# Mutating a nanobody against a KTSC domain-containing protein

The surface this nanobody covers has two parts: a helical stretch, and a neighbouring patch of strands with a short loop. It belongs to a bacterial KTSC domain-containing protein. Every structure and binding effect described here is inferred by computation, and none has been observed at the bench.

The target: MKAATAKMRRVEWNCNRYLRVERTVMKFQDTYFSREDRYSIGVESTSGRYYASIPVSNGILDYEEYYELTPDQYHQFLNDRGAAIDFVEACRRHEHDDLLLQQPGSNRGTSA

The starting nanobody: EVQLVESGGGLVQAGGSLRLSCVASGITIGDYHMAWYRQPPGNERDWVATIYGDNTYYADSVKGRFTVSRDNAKNTLYLQMNSLEPEDTATYYCWDLNDLIWGQGTLVTVSS

Structure prediction before any mutation:
């Protein structure tokens, strides 16, 4: 459960060795959370894209993996939790890696 | 700065109708994913309807009874609520999914 309060402020920062590279920070806002099935649905506010996310752990860090949804999928999952669970379970099996909004590092965790 | 102001709530008998308005400033609503949410007393906020371009989406519980629309000239989002039931009693919020901005809400009470 999350309430959204947003300031329209893009934060840009420089690394001395990579000053020629500009970065856009993604901002994920959950609009639905399932504690029982351990996933969230939401909106990435910088691009306006919809997502589903799952918690992942590599034994050192816990983080979220975010998978892009079409507008139709997002709204379907708000009405049909079974469809959402099927999609999330496929994500846990790494069957939707092409939809990841953030590429995993070499130390990728496993879903819970 | 972005502001969303809801209005049009009130007390209505079951079977009646209301039209809610959400006036936006600081954004052009025609370019944005806009939504209605509602929070019944003592409960979490629930998604009601979404509009983006010519696409509209509805929660199953309101489909066929509620219609989301907008008037770009007035920069105003609408929710037409027909065949109201006591279970529709809630504070209704408009939401700018791209900027993650909520309005302040307007209370709808449906009496039996």
């Amino acid at each position: 459960m999350k309430a959204a309060t947003a300031k329209m402020r893009r934060v840009e920062w420089n690394c001395n060795r990579y000053l020629r590279v500009e970065r856009t920070v993604m901002k994920f806002q959950d609009t639905y959370f399932s504690r029982e099935d351990r996933y969230s649905i939401g909106v990435e506010s910088t691009s306006g894209r919809y997502y589903a996310s799952i918690p992942v752990s590599n034994g050192i860090l816990d983080y979220e993996e975010y998978y892009e949804l079409t507008p139709d999928q997002y709204h379907q999952f708000l009405n049909d939790r079974g469809a959402a669970i099927d999609f999330v379970e496929a994500c846990r099996r790494h069957e939707h890696d092409d939809l990841l909004l953030q590429q995993p590092g070499s130390n990728r965790g496993t879903s819970a | 700065e972005v502001q969303l102001v809801e209005s049009g709530g009130g007390l209505v008998q079951a079977g009646g109708s209301l039209r809610l308005s959400c006036v936006a400033s600081g954004i052009t609503i025609g370019d944005y994913h806009m939504a209605w949410y509602r929070q019944p007393p003592g409960n979490e906020r629930d998604w009601v309807a979404t509009i983006y371009g010519d696409n509209t989406y509805y929660a199953d519980s309101v489909k066929g009874r509620f219609t989301v629309s907008r008037d770009n000239a007035k920069n105003t989002l609408y929710l037409q609520m027909n065949s109201l039931e006591p279970e529709d009693t809630a504070t209704y919020y408009c939401w700018d999914l791209n900027d993650l901005i909520w309005g302040q809400g307007t209370l709808v009470t449906v009496s039996s």

Numbering runs sequentially along each chain, with no antibody scheme. At the start, the binder's CDR2 and nearby framework lie against the target's helical stretch, from P71 to N79. CDR3 rests on the target's Q29, T31, V43 and S45, and CDR1 meets its Y50. Mutations are always in the binder, and each variant is built on and compared with the incumbent, the best design so far.

1. T50 hydrogen-bonds to the target's H75, while Y57 lies against its P71, D72 and H75 and hydrogen-bonds to D72. How would T50→L/Y57→N change the interaction? It is predicted to weaken it greatly, leaving no reliable pose. Leucine cannot make threonine's hydrogen bond, and asparagine lacks a broad ring, so either could undo the hold on the helix.

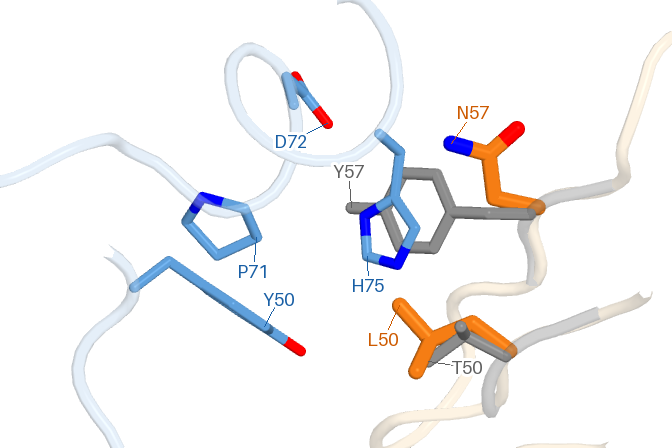
T50→L/Y57→N overlaid on the earlier pose by target Y50, P71, D72 and H75, with old side chains gray, new ones orange and target residues blue. Each close-up shows one of several predicted models, with close polar atoms joined by dashes; the discussion ignores those that don't recur across predictions.

2. Y57 covers the helix, and L100 rests on the target's Q29 and S45. Is Y57→R/L100→G neutral for binding? No, it is computed to be very detrimental, and the binder finds no settled position. Arginine might in principle pair with the target's D72, but it replaces a rigid ring with a flexible chain, while glycine removes leucine's side chain altogether.

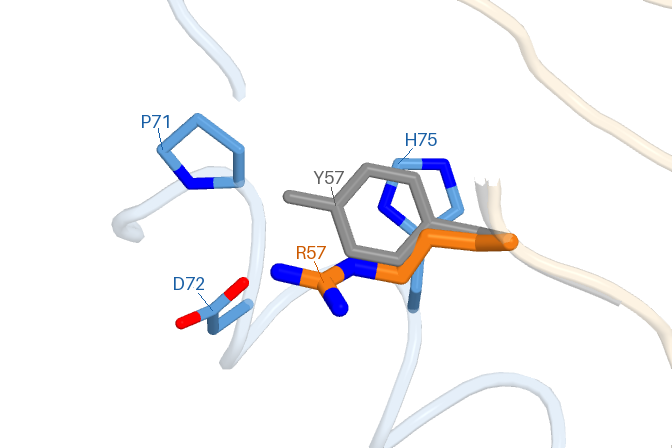
Y57→R overlaid on the earlier pose, with target P71, D72 and H75.

3. If we make Y57→T/L100→F, changing those same contacts with the helix and with target Q29 and S45, do we lose affinity? Yes, predicted affinity falls sharply, with no dependable complex. Threonine keeps a hydroxyl but is probably too short to cover what tyrosine does, and phenylalanine may fit poorly in leucine's place.

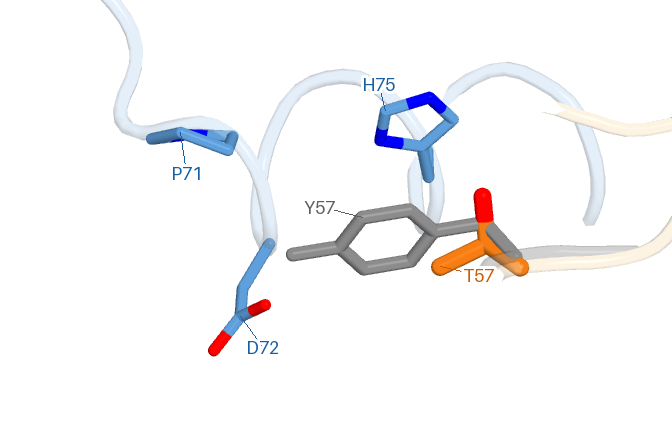
Y57→T overlaid on the earlier pose, facing target P71, D72 and H75.

4. Unlike Y57 on the helix, N98 only grazes the target, at S45 and G48. Does Y57→L/N98→R bring stronger binding than the incumbent's? No, modelled binding is much weaker and the docking is uncertain. Leucine is hydrophobic but not flat, so shape may matter at position 57, though the bulky new arginine could also be responsible.

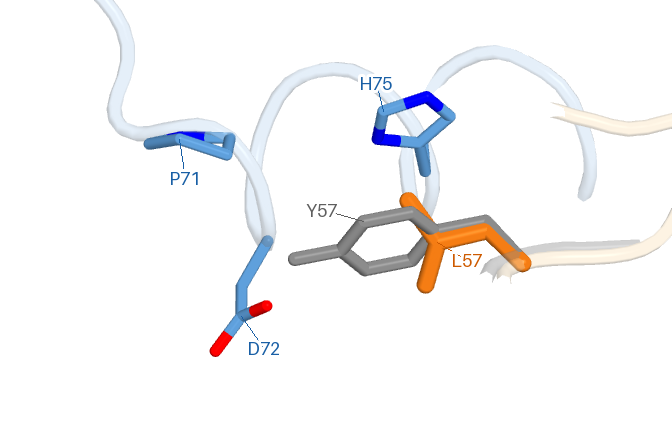
Y57→L overlaid on the earlier pose, beside target P71, D72 and H75.

5. T50 sits on the target's H75, and L100 on its Q29 and S45. What would you expect from T50→I/L100→Y? Expect far weaker binding, as no convincing pose emerges. Isoleucine keeps threonine's branching but loses the hydroxyl, which may be what the histidine needs. The larger ring at position 100 is another possible cause.

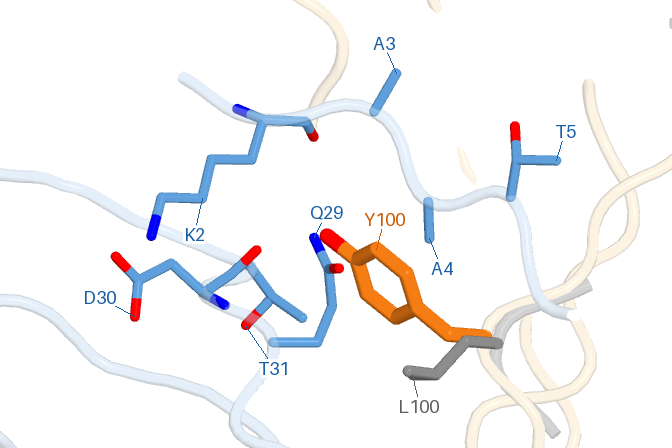
L100→Y overlaid on the earlier pose, among target residues including Q29, D30 and T31.

6. Y57 packs against the helix and hydrogen-bonds to the target's D72, while L97 touches its V43. How would Y57→F/L97→R change the interaction? It is expected to weaken it severely, and the binder cannot be placed with confidence. Arginine is the more drastic substitution, bringing a long, positive side chain to a valine, but this pair alone cannot separate the two effects.

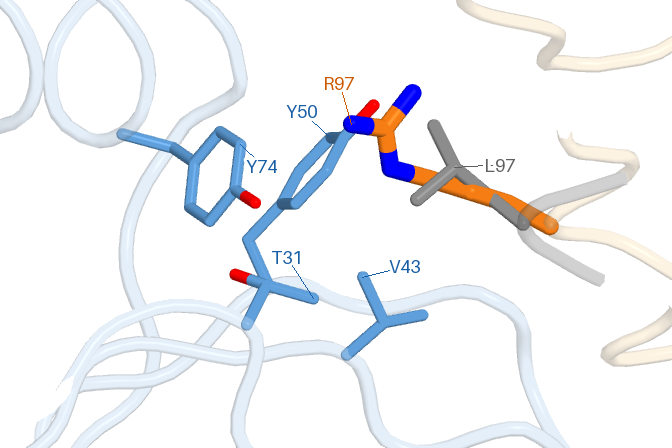
L97→R overlaid on the earlier pose, with target T31, V43, Y50 and Y74.

7. W95 leans on the target's T31, whereas I101 makes no lasting contact. Is W95→V/I101→P a neutral change? No, the prediction is strongly unfavorable, without a trustworthy pose. Valine offers much less surface than tryptophan, and proline could bend the end of CDR3 away from a useful shape.

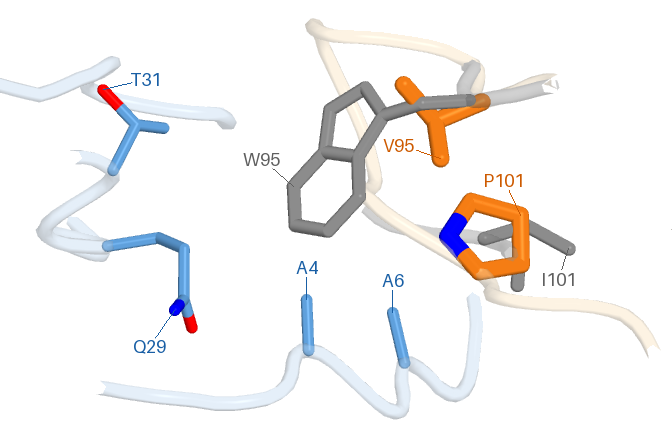
W95→V/I101→P overlaid on the earlier pose, near target A4, A6, Q29 and T31.

8. If we make Y57→V/L100→F, replacing the ring on the helix and the leucine on target Q29 and S45, do we lose affinity? Yes, computed affinity drops steeply, and no clear arrangement forms. This echoes variant 3, with valine in place of threonine. A small branched residue at 57, polar or not, fails to make this combination work, though the shared phenylalanine could explain both results.

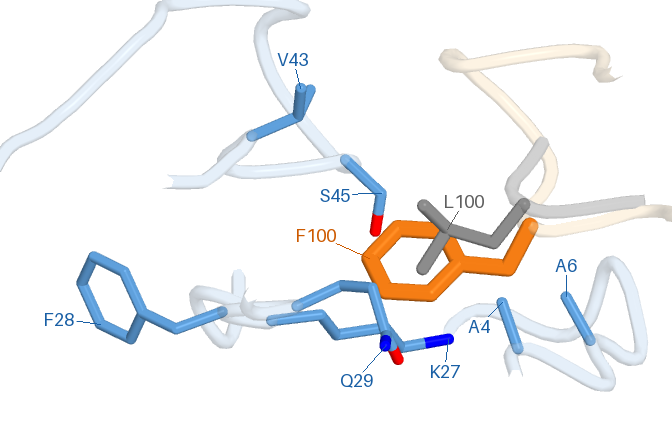
L100→F overlaid on the earlier pose, among target residues including Q29, V43 and S45.

9. T50 hydrogen-bonds to the target's H75, and L97 meets its V43. Does T50→H/L97→T bind more strongly than the incumbent? No, predicted binding weakens greatly, and the pose is unresolved. Histidine can hydrogen-bond but may be too large for threonine's spot, while threonine at 97 may not reach far enough across the strands.

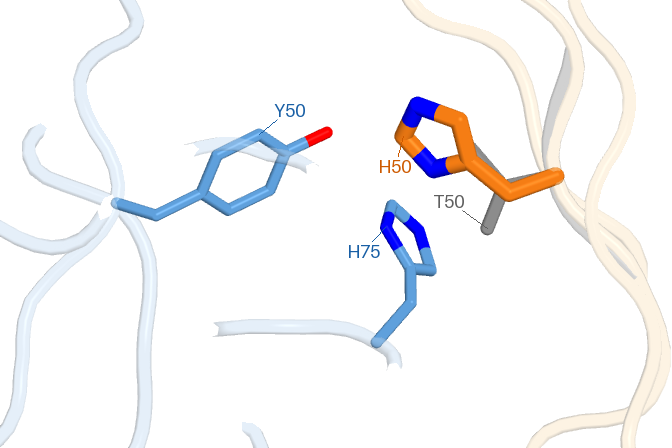
T50→H overlaid on the earlier pose, next to target Y50 and H75.

10. H33 touches and hydrogen-bonds to the target's Y50, and L97 rests on its V43. What would you expect from H33→N/L97→E? Expect much stronger binding, making this the new incumbent. N33 has no steady contact here, but E97 keeps the packing on V43 and both touches and hydrogen-bonds to target Y50. The binder's Y52 also settles against target Y50 and P71.

Glutamate plausibly suits the site because its carbon stem can lie on valine while its carboxylate accepts a hydrogen bond from tyrosine. The smaller asparagine may make room for this, so the credit belongs to the pair.

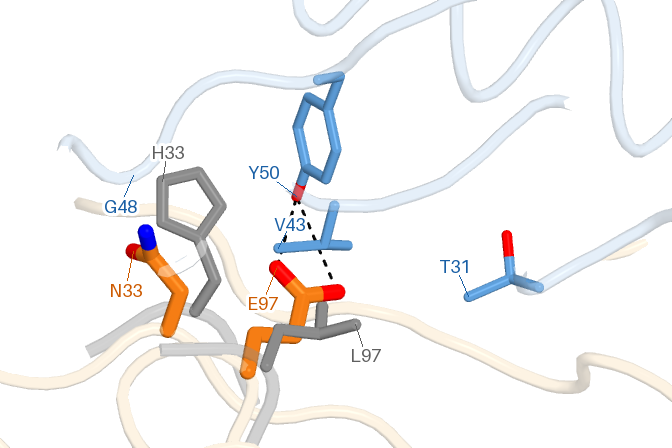
H33→N/L97→E with target T31, V43, G48 and Y50.

11. Y52 now lies on the target's Y50 and P71 and hydrogen-bonds to its G48 backbone, while the backbone of Y58 hydrogen-bonds to target N79. How would Y52→R/Y58→K change the interaction? It is modelled to weaken it drastically, with no credible pose. Lysine could keep a backbone bond, so the lost ring at 52 or the added positive charge seems a likelier cause.

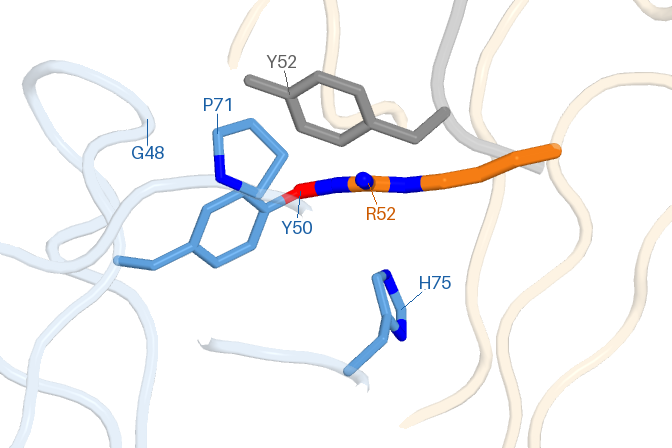
Y52→R with target G48, Y50, P71 and H75.

12. N55 has no regular contact with the target, and A59 just brushes its N79. Is N55→S/A59→P neutral? No, it is predicted to be beneficial, and it becomes the incumbent. S55 stays clear and P59 still only brushes N79. Elsewhere, the binder's W47 gains packing on target N79 and W95 on target Q29, while Y58 loses its backbone bond to N79 and D60 its packing there. Proline may stiffen the backbone helpfully, but the contacts do not clearly explain the gain.

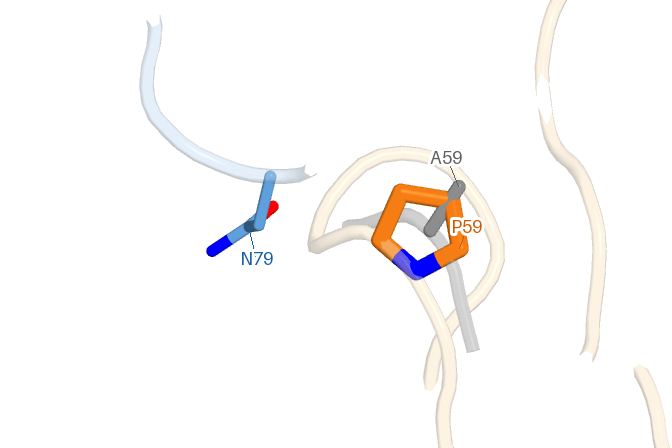
A59→P beside target N79.

13. Y32 makes no steady contact, while Y57 still covers the target's P71, D72 and H75 and hydrogen-bonds to D72. If we make Y32→N/Y57→F, do we lose affinity? No, we gain predicted affinity, and both mutations are carried forward. N32 stays off the target, and F57 keeps the packing without the hydrogen bond. The ring therefore seems to matter more than the hydroxyl, although the contacts leave the improvement unexplained. This also casts suspicion on L97→R in variant 6, albeit in a different background.

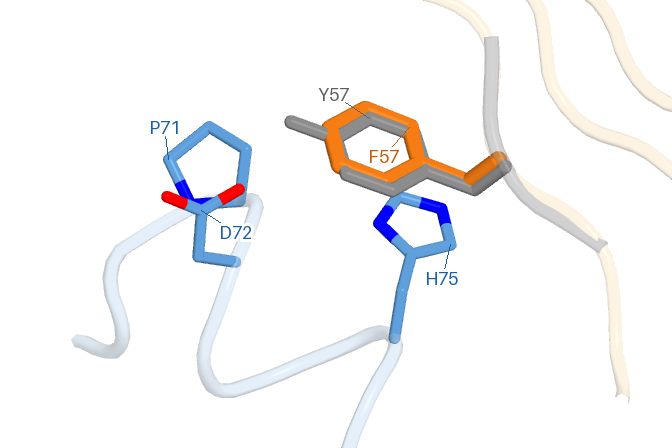
Y57→F against target P71, D72 and H75.

14. In this incumbent, N33 hydrogen-bonds to the target's G48 backbone, and W95 spans its Q29, T31 and V43. Does N33→R/W95→A bring stronger binding? No, computed binding is far weaker, and no firm pose remains. Alanine probably leaves a gap over the strands, and arginine may crowd the space asparagine occupies.

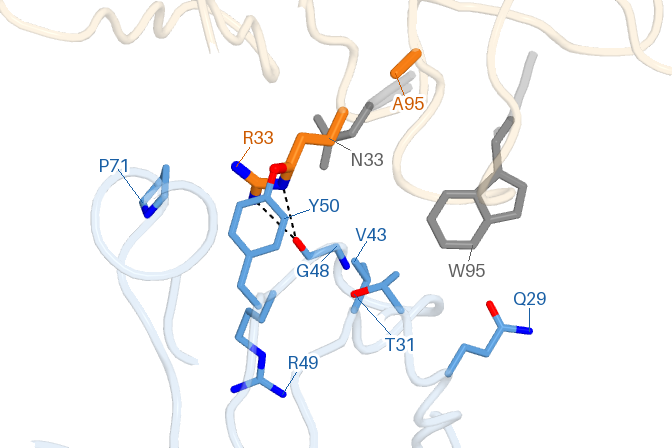
N33→R/W95→A with target residues including Q29, T31, V43, G48 and Y50.

15. Y52 packs against the target's Y50 and P71, while E97 touches its V43 and Y50 and hydrogen-bonds to the latter. What would you expect from Y52→E/E97→I? Expect much weaker binding. E52 takes up a hydrogen bond to target Y50 and still touches P71, while I97 keeps only V43. Neither packs against the target tyrosine now, which suggests that a hydrogen bond alone is not enough there.

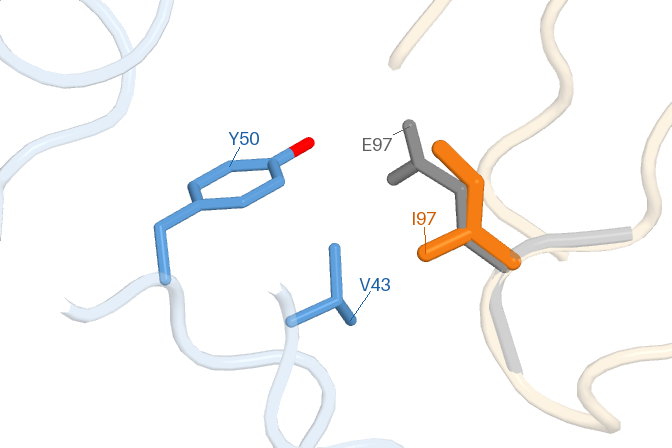
E97→I with target V43 and Y50, the old binder overlaid on the new pose.

16. N98 skims the target's S45 and G48, and L100 sits on its Q29 and S45. How would N98→G/L100→E change the interaction? It is predicted to weaken it greatly, leaving the placement in doubt. Glycine may loosen CDR3, and glutamate puts a charge where leucine packs against uncharged neighbours.

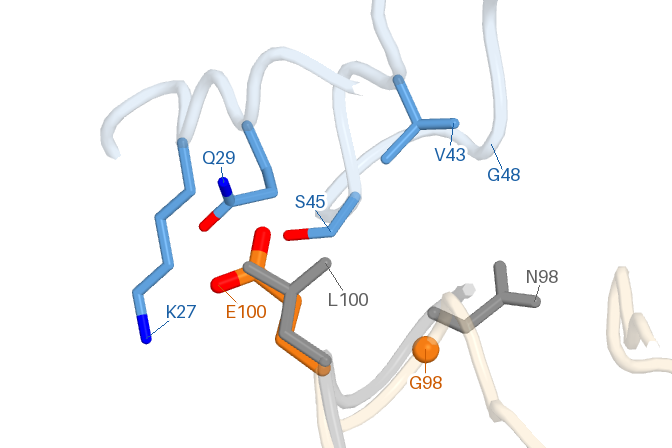
N98→G/L100→E overlaid on the earlier pose, with target K27, Q29, V43, S45 and G48.

17. N33 hydrogen-bonds to the target's G48 backbone, and T50 to its H75. Is N33→R/T50→Q neutral? No, it is computed to be highly detrimental, with no well-defined complex. Both new residues can form hydrogen bonds, but both are longer, so these sites may need compact side chains.

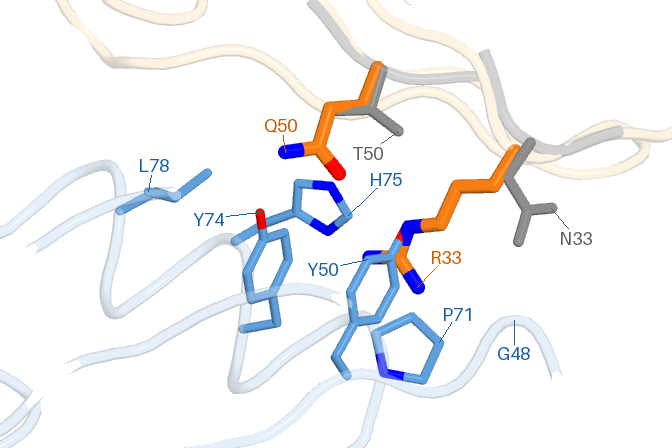
N33→R/T50→Q overlaid on the earlier pose, with target residues including G48, Y50 and H75.

18. N33 holds the target's G48 backbone, while N98 lightly touches its S45 and G48. If we make N33→E/N98→D, do we lose affinity? Yes, predicted affinity falls a long way. The binder adopts a different pose, in which E33 forms a salt bridge with the target's R35 and D98 has no stable contact. Extra negative charge near the binder's E97 may disfavor the original arrangement, and the salt bridge apparently does not compensate.

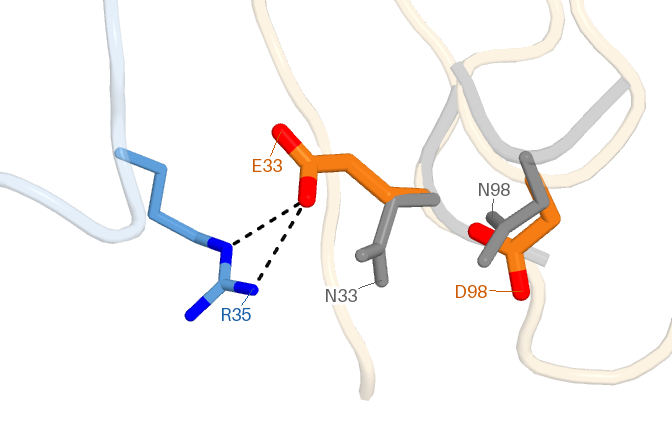
N33→E/N98→D with target R35, the old binder overlaid on the new pose.

19. Y52 rests on the target's Y50 and P71, and F57 on its P71, D72 and H75. Does Y52→F/F57→E bind more strongly than the incumbent? No, modelled binding weakens sharply, without a reliable pose. Glutamate removes the ring at 57 and brings a negative charge toward the target's D72. That seems the likelier cause, though the hydroxyl at 52 is never tested alone.

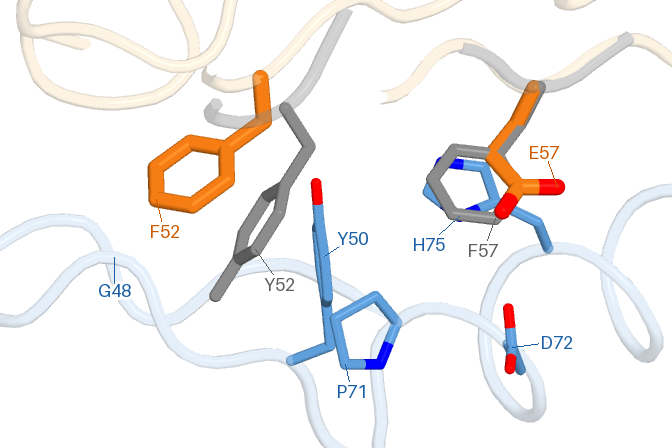
Y52→F/F57→E overlaid on the earlier pose, with target G48, Y50, P71, D72 and H75.

The best design overall is variant 13, which carries Y32→N/H33→N/N55→S/Y57→F/A59→P/L97→E. It is predicted to bind far better than the starting nanobody, with a confidently modelled interface.

Its sequence: EVQLVESGGGLVQAGGSLRLSCVASGITIGDNNMAWYRQPPGNERDWVATIYGDSTFYPDSVKGRFTVSRDNAKNTLYLQMNSLEPEDTATYYCWDENDLIWGQGTLVTVSS

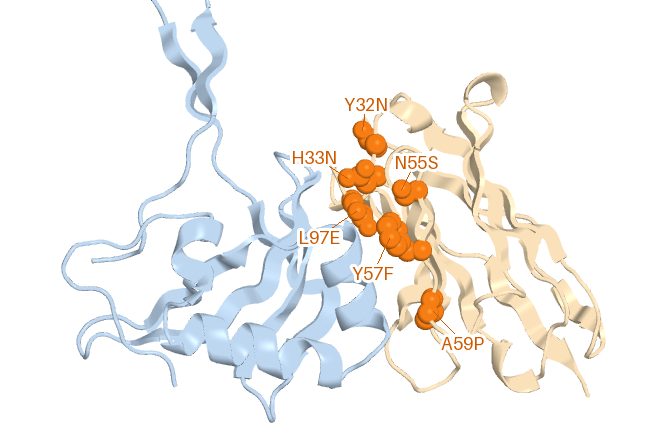
The final complex, with the target pale blue, the binder pale orange and the side chains that differ from the start as orange spheres.

So what does this target want? Along its helix, the predictions favor an aromatic ring at binder position 57, covering target P71, D72 and H75, and a small hydrogen-bonding threonine at binder position 50, facing H75. The framework helps too, with W47 on target H75, L78 and N79, and D60 hydrogen-bonded to N79.

Around the target's Y50, they favor the binder's Y52 ring together with E97, which combines packing with a hydrogen bond, and a compact N33 reaching the target's G48 backbone. Over the strands and loop, they favor the broad W95 on target Q29, T31 and V43, and L100 on Q29 and S45.

The changes to avoid are non-aromatic residues at 52 or 57, a smaller residue at 95, larger ones at 50, long charged ones at 33, and swaps of E97, N98 or L100. Every variant changes two positions, so these are patterns in the predictions, and no single mutation's effect is isolated.